How can a small helical protein grip a surface that mixes oily and charged side chains? The site on this GNAT family acetyltransferase from Albimonas includes a helix bearing tryptophan, methionine and valine, with arginines and acidic residues around it. Covering such a surface releases water from the nonpolar groups, but can also strip it from charges that then need new partners.

The target sequence is: MTRAPLSDPGAGSAAEPRPTGRVEIAEATSPEDLAAIRALCRAFRTWLMVRYVDHPDIIEAYYAEDRWEALLDDLPRLHAAPEGAILLARLDGRPAGCAMFAPLPEPDACEMKRMYVDGFARGTGVAAGLVEALCALAKARGRTVMRLDTGRIQVEAQALYARRGFVVRGPYYEAPPSLADFLVFMERPL

The starting minibinder is: MKSKKQKKLEEKALDLLEKFARGYATPEEKKEFIRLFRKLMKGGGKELRKKLKKIANKYSVVI

The predicted pose of the binder on its target:
């Protein structure tokens, strides 16, 4: 028996261990799915801590650890169907990324939140797939516009959203002055 | 001036972030990164911050 390169039986749980690059996206419903979502969201926060290392006030104001952990415990309620959804992407069976939506106060509008793709899956189409699947699901649920905010320094994310039909717009909520200069607001008709 | 011990902790943090960014950090390694990051950032660390940001920018699909 040849030794597996990674010595990781979880990475090769399929009967045939070949690199297909298969992306599967579905709503997160099982305890296993939700545990994967929470892990991806913790990784998301860790990346924000590093990206905003020169602005720790932003992390403290919006991503404080205790509030973040409370939020993660509450995700199933906050994104409950049919008003919201949590999507989990798997690449060759391994959790690879997530995105979710929730309603906005404006009728028929919803907001994309916590879009994240794990490092092993970057550049594989998972991010674009999550955007399209989330938008399609929101449309099937009667939403007519998807909105998001993202960081001004997140130029790669902005480029992804632009390629997927999002356009820059003015703020759709009142951001604190300390944060407002760091945000870009985008939307896509559904 | 940074001690030799301080420089080794900084190298560990950078190695852990790279491992994290490539998607093979264990849960324990992720927790260790966060612990080191918080400790090291209390000291300012302008050069370390630049190195951390370079790694994060390389893997910048996060929103």
């Amino acid at each position: 028996m040849t030794r597996a390169p990674l010595s990781d039986p979880g990475a090769g749980s399929a009967a045939e261990p070949r690199p297909t690059g298969r992306v599967e996206i579905a709503e997160a419903t099982s305890p296993e799915d939700l545990a994967a979502i929470r892990a991806l969201c913790r990784a998301f926060r860790t990346w924000l801590m590093v990206r905003y290392v020169d602005h720790p006030d932003i992390i403290e104001a919006y991503y404080a650890e205790d509030r973040w952990e409370a939020l993660l415990d509450d995700l199933p309620r906050l994104h409950a169907a049919p008003e919201g959804a949590i999507l989990l992407a798997r690449l060759d069976g391994r959790p690879a990324g997530c995105a979710m939506f929730a309603p906005l106060p404006e009728p028929d509008a919803c907001e994309m939140k916590r879009m994240y793709v794990d490092g092993f899956a970057r550049g594989t189409g998972v991010a674009a797939g999550l955007v399209e699947a989330l938008c399609a699901l929101a449309k099937a649920r009667g939403r007519t516009v998807m909105r998001l905010d993202t960081g001004r320094i997140q130029v790669e994310a902005q480029a992804l959203y632009a390629r997927r039909g999002f356009v820059v717009r003015g703020p759709y909520y009142e951001a604190p002055p300390s944060l407002a200069d760091f945000l870009v607001f985008m939307e896509r008709p559904l | 001036m940074k001690s030799k011990k301080q420089k080794k902790l900084e190298e560990k943090a950078l190695d852990l972030l790279e491992k994290f960014a490539r998607g093979y950090a264990t849960p324990e390694e992720k927790k260790e990164f966060i612990r080191l990051f918080r400790k090291l950032m209390k000291g300012g660390g302008k050069e370390l911050r630049k190195k951390l940001k370079k790694i994060a920018n390389k893997y910048s699909v996060v929103i």

All structures and binding effects here are computed, not measured. Every swap is made in the binder, and each mutant is compared with the working design, the best one up to that point.

What happens when Phe37Leu and Arg49Leu are made together? Phe37, in the binder's second helix, lies against target Met49, Val50 and Val53, while Arg49, in the third, rests on Val53. The mutant is predicted to bind far worse and is dropped. Leu49 still meets target Val53, but Leu37 reaches only Met49. Reduced nonpolar coverage or the missing charge could be responsible, and this pair cannot separate them.

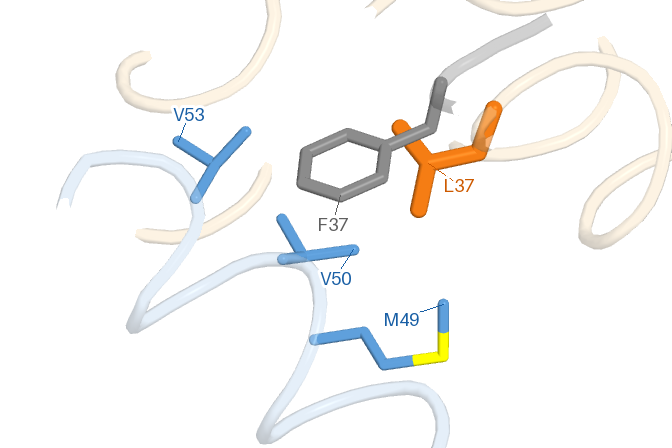
Phe37Leu beside target Met49, Val50 and Val53, with the old side chain gray, the new one orange and target residues blue, as in all close-ups. Only one of the repeated predictions is pictured each time, with dashes for its possible hydrogen bonds; the discussion ignores those that don't recur across predictions.

How do Ile55Thr and Tyr59Gln affect the third helix? Ile55 has no steady target contact, whereas Tyr59 leans on target Arg122 and hydrogen bonds to it through the backbone. Predicted affinity is lower, so neither swap stays. Thr55 remains unengaged, and Gln59 trades Arg122 for target Trp47. That trade may be poor, though threonine could also weaken the helix.

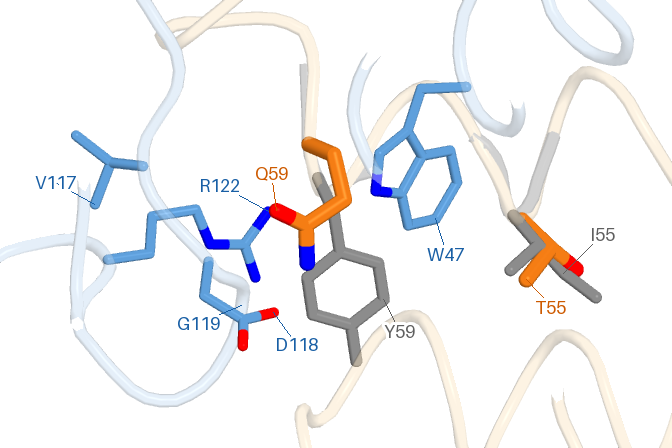
Tyr59Gln and Ile55Thr, with target Trp47, Val117, Asp118, Gly119 and Arg122.

What about Leu17Gln with Ile63Thr? Leu17, in the first helix, covers target Trp47 and Val50, and Ile63, at the tip of the tail, meets target Met115 and Ala157. The mutant scores about level with the working design, which stands. Gln17 merely grazes Val50, while Thr63 settles against target Phe44, Trp47 and Tyr116 and hydrogen bonds to Gln154. A rearranged tail may offset lost packing elsewhere.

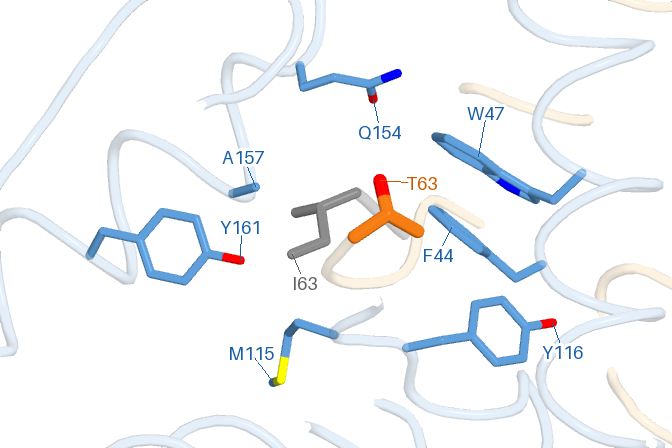
Ile63Thr, with target Phe44, Trp47, Met115, Tyr116, Gln154 and Ala157.

What does Phe33Asp do? Phe33 extends from the second helix onto target Thr46 and Val50. The swap is predicted to destabilize the complex greatly and is discarded. No reliable binding arrangement emerges, so new contacts cannot be read. A short carboxylate probably cannot replace a broad ring on this largely nonpolar patch.

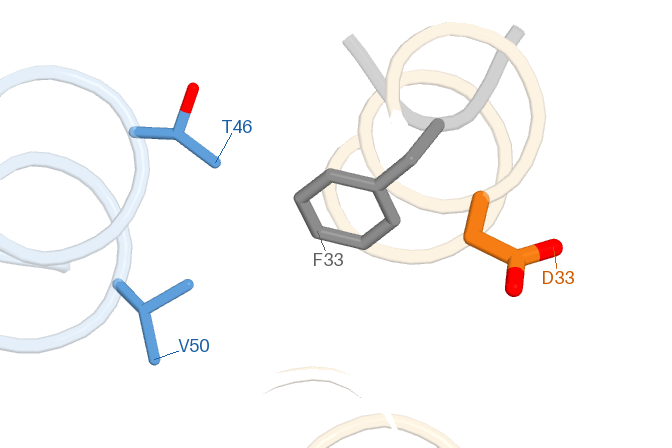
Phe33Asp, with target Thr46 and Val50.

How does Val62Leu fare in the tail? Val62 nestles against target Phe44, Trp47 and Tyr116. Predicted affinity is essentially unchanged, and valine stays. Leu62 only brushes target Val117, suggesting that the tail can lie in different ways at little cost.

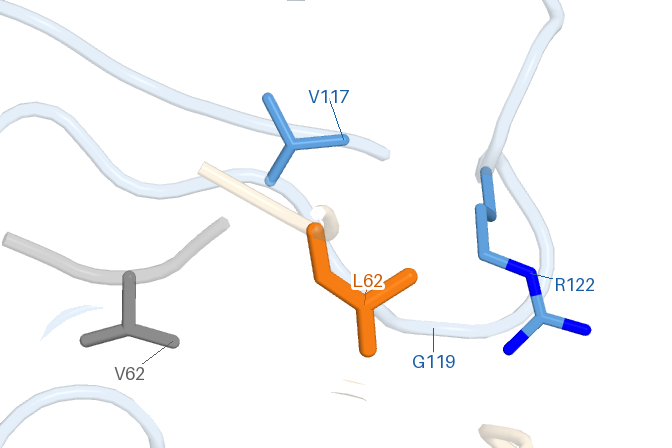
Val62Leu, with the old binder overlaid on the new pose, near target Val117, Gly119 and Arg122.

What follows from Arg22Phe, at the end of the first helix? Arg22 makes glancing contact with target Gly119 and Phe120. The mutant is predicted to bind worse and is set aside. Phe22 hardly reaches Phe120, and the binder's tail shifts. These contacts offer no clear explanation.

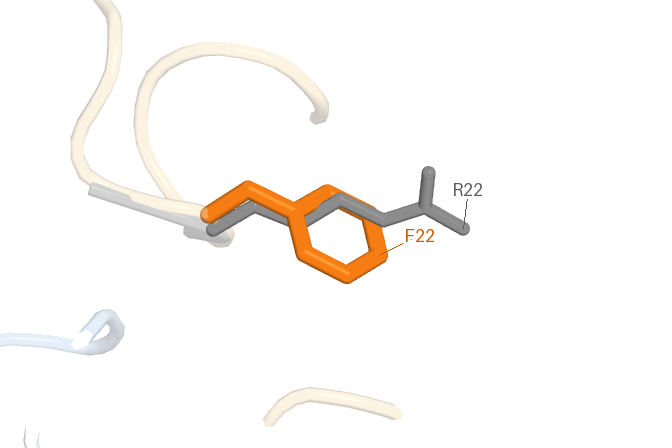
Arg22Phe, with no target residue near enough to be drawn.

What does Lys30Gln change in the second helix? Lys30 has no lasting contact with the target. This mutant scores above the working design and replaces it. Gln30 rests on target Thr46 and hydrogen bonds to it. That bond may help, but so may simply removing a positive charge near target Arg42.

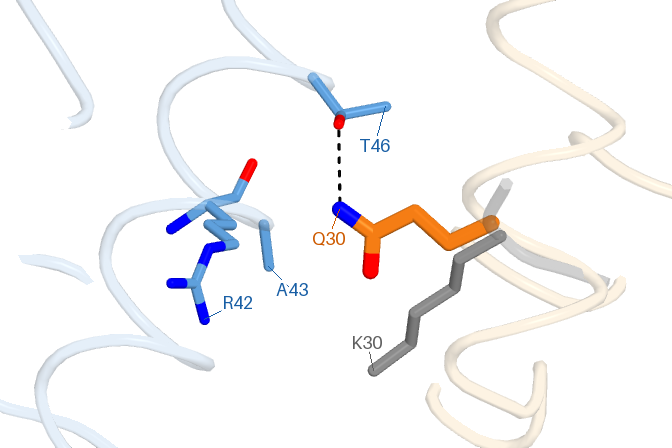
Lys30Gln, with target Arg42, Ala43 and Thr46.

How do Asp15Glu and Ala56His perform together? Asp15, in the first helix, has no steady target partner, and Ala56, in the third, touches target Trp47. The pair is predicted to stabilize the complex, and both are carried forward. Glu15 stays unengaged, while His56 lies against target Trp47, Val50 and Arg51, hydrogen bonding to Trp47 and Arg51. A polar group reaching these neighbors is the likelier cause, although glutamate may also favor the helix.

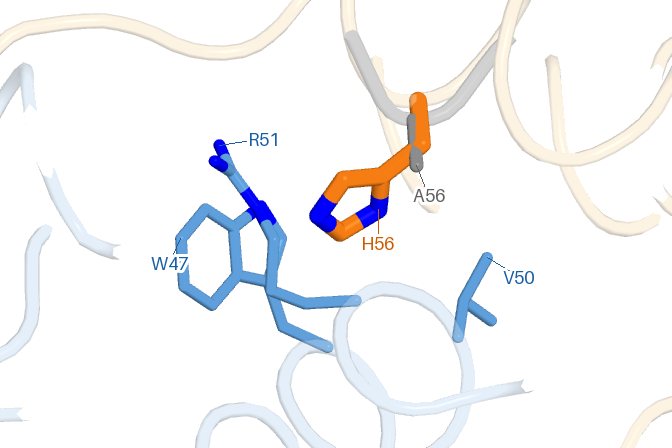
Ala56His, with target Trp47, Val50 and Arg51.

What is the effect of Phe33Leu? It puts an aliphatic side chain where the ring spans target Thr46 and Val50. Predicted affinity falls, so phenylalanine remains. Leu33 keeps only Val50, and binder Leu17 and Phe37 also lose some packing. Hydrophobicity alone seems insufficient without the ring's reach.

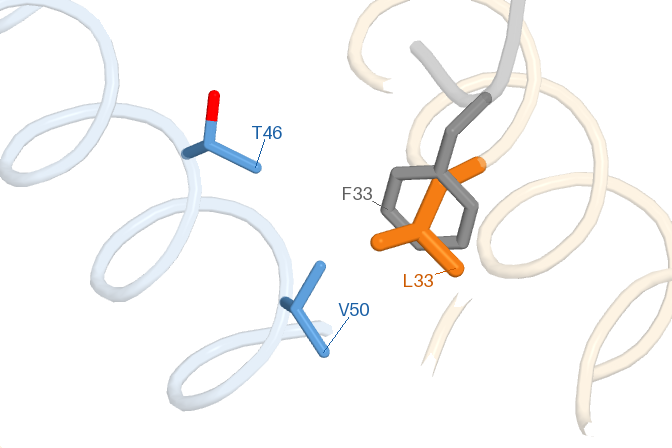
Phe33Leu, with target Thr46 and Val50.

What does His56Asp bring? His56 packs among target Trp47, Val50 and Arg51 and hydrogen bonds to Trp47 and Arg51. The mutant is predicted to bind about as well, and histidine is retained. Asp56 keeps a hydrogen bond to Trp47 and forms a salt bridge with Arg51, which plausibly compensates for the lost packing.

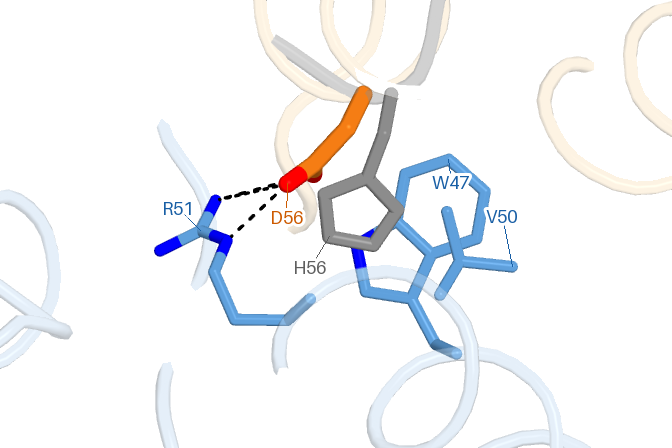
His56Asp, with target Trp47, Val50 and Arg51.

How does Phe33Asn turn out? Here a neutral amide replaces the ring over target Thr46 and Val50. The mutant scores far below the working design and is rejected. Asn33 scarcely meets Thr46. Since it is uncharged, aspartate's charge is unlikely to be the whole earlier problem; both leave the patch poorly covered.

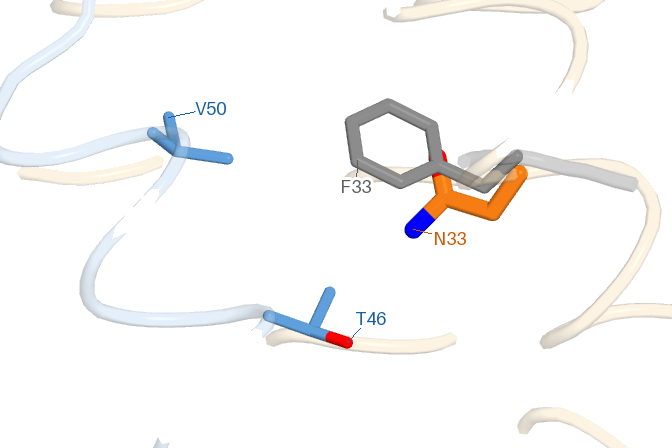
Phe33Asn, with target Thr46 and Val50.

What if Phe33Asn is combined with His56Gln? Phe33 covers target Thr46 and Val50, and His56 engages target Trp47, Val50 and Arg51. Predicted affinity is much lower, and neither swap is kept. Asn33 skims Val50, while Gln56 packs against Trp47 and Arg51 and hydrogen bonds to the Trp47 backbone. Phe33Asn alone suffices for a drop of this kind, so glutamine's effect is unresolved.

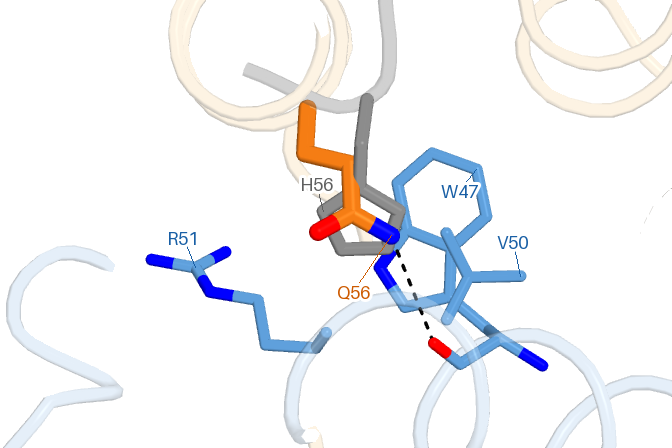
His56Gln, with target Trp47, Val50 and Arg51.

What does Arg49Leu do by itself? In the working design, Arg49 rests on target Val53, hydrogen bonds to its backbone and forms a salt bridge with target Asp54. The swap is predicted to destabilize the complex sharply, so arginine stays. Leu49 preserves the packing but neither polar interaction, which points to a need for positive charge. This swap could also account for the earlier result with Phe37Leu.

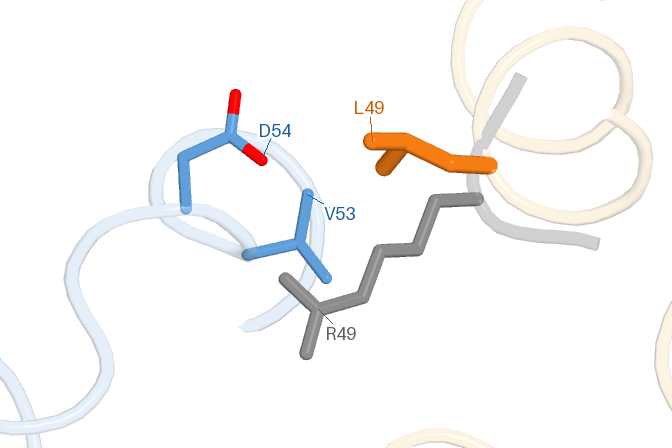
Arg49Leu, with target Val53 and Asp54.

How do Tyr24Glu and Ala25Glu affect the loop after the first helix? Tyr24 lightly touches target Arg94, and Ala25 has no steady contact. The mutant is predicted to bind worse and is not adopted. Neither glutamate finds a lasting partner, and binder Gln30 lets go of target Arg42 and Thr46. The adjacent charges may disturb the loop and the helix that follows.

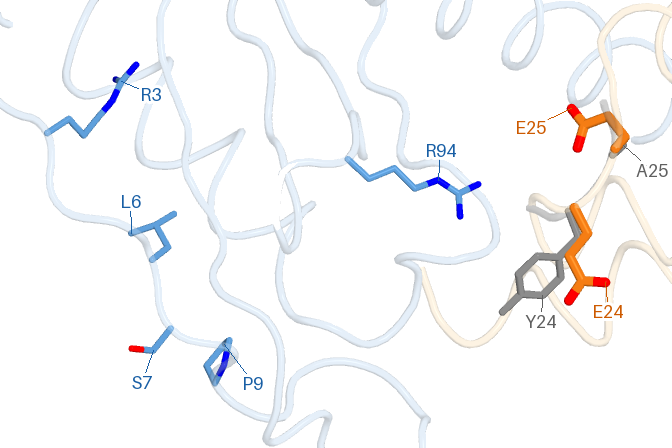
Tyr24Glu and Ala25Glu, with target Arg3, Leu6, Ser7, Pro9 and Arg94.

What comes of Gln30Phe with Ser60Tyr? Gln30 hydrogen bonds to target Thr46 and the Arg42 backbone, while Ser60, in the tail, hydrogen bonds to target Arg51 and touches Glu156. The pair scores far below the working design and is dropped. Phe30 lies on Arg42 and Thr46 without those bonds. Tyr60 contacts target Arg122 and Glu156, and both it and binder His56 lose their bonds to Arg51. Either bulky ring could be at fault.

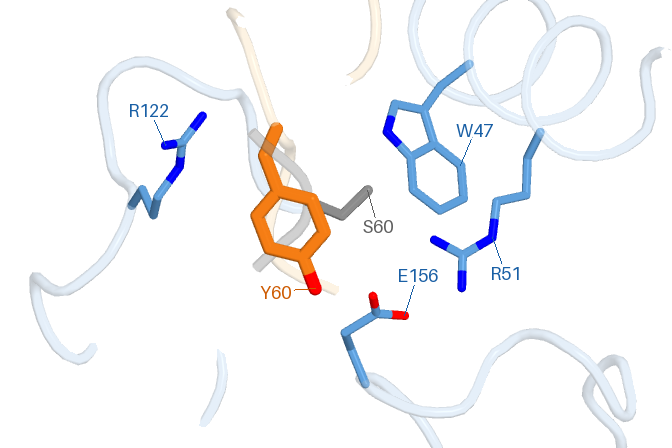
Ser60Tyr, with target Trp47, Arg51, Arg122 and Glu156.

And Ser60Thr, which adds a methyl group to the serine between target Arg51 and Glu156? Predicted affinity is higher, and this becomes the working design. Thr60 keeps Glu156 and gains packing on target Trp47. It loses the Arg51 bond, and binder His56 loses its bond to Trp47, so the compact nonpolar contact apparently outweighs both.

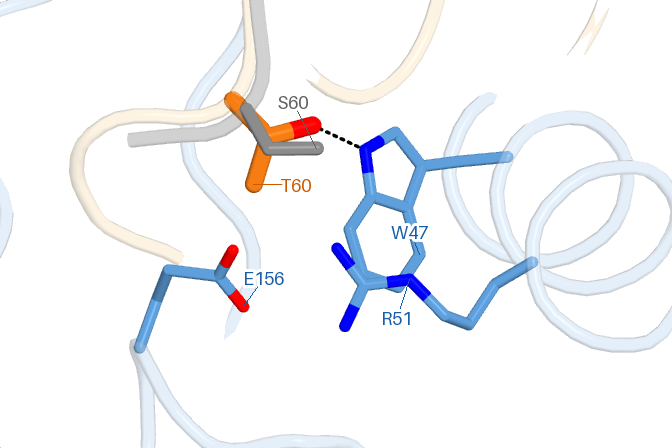
Ser60Thr, with target Trp47, Arg51 and Glu156.

What does shortening the amide with Gln30Asn do? Gln30 rests on target Thr46 and hydrogen bonds to it and to the Arg42 backbone. The mutant scores about the same, and glutamine stays. Asn30 has no steady target contact, so those bonds appear dispensable. The earlier gain may owe more to removing lysine.

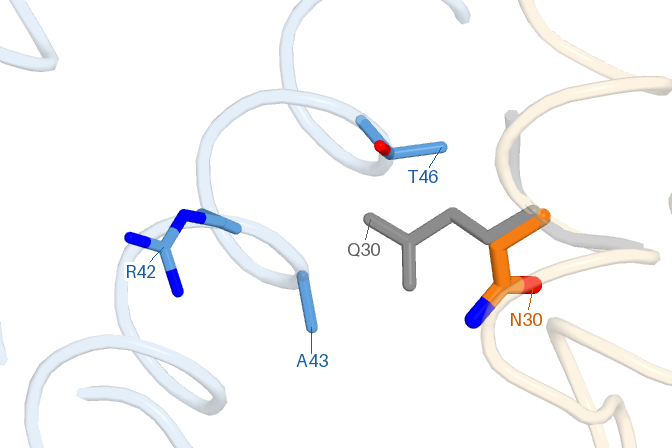
Gln30Asn, with target Arg42, Ala43 and Thr46.

How do Lys8Glu and Arg49Lys compare? Lys8, in the first helix, has no steady target contact, while Arg49 meets target Val53 and pairs with Asp54. Predicted affinity barely moves, leaving the working design in place. Glu8 is unengaged, and Lys49 keeps both the packing and the salt bridge, consistent with either positive side chain serving here.

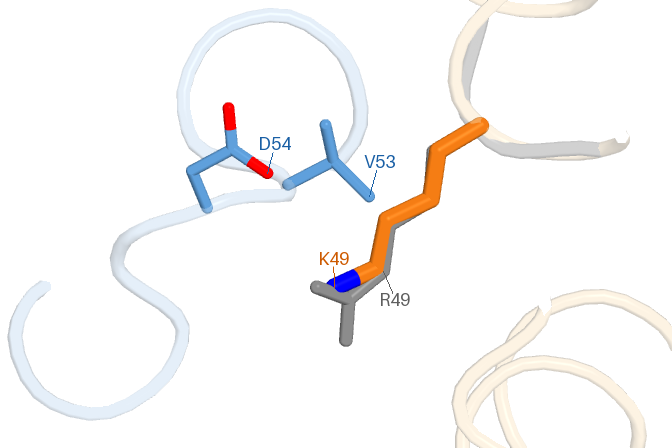
Arg49Lys, with target Val53 and Asp54.

The best design overall carries Asp15Glu, Lys30Gln, Ala56His and Ser60Thr, and is predicted to bind far better than the starting one, with a confidently modelled interface.

Its sequence is: MKSKKQKKLEEKALELLEKFARGYATPEEQKEFIRLFRKLMKGGGKELRKKLKKIHNKYTVVI

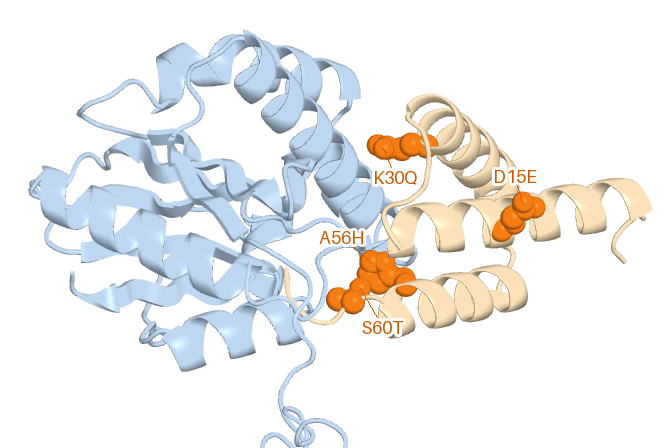
The final complex, with the target pale blue, the binder pale orange and the side chains that differ from the start as orange spheres.

For this target, the predictions favor nonpolar coverage of the helix running through Thr46, Trp47, Met49, Val50 and Val53, supported by matched polar groups. The clearest preferences are phenylalanine at binder position 33, over target Thr46 and Val50, and arginine or lysine at binder position 49, beside target Asp54. Binder Phe20 and Phe37 extend the coverage, though neither is tested alone.

At binder position 56, histidine or aspartate suits target Trp47 and Arg51. Position 60 favors threonine against target Trp47, and position 30 a neutral amide over lysine. The tail's tip appears more adaptable. The predictions argue against smaller or polar residues at binder position 33, leucine at 49 and phenylalanine at 22, and against the tested pairs of glutamates at 24 and 25, aromatic rings at 30 and 60, and threonine at 55 with glutamine at 59.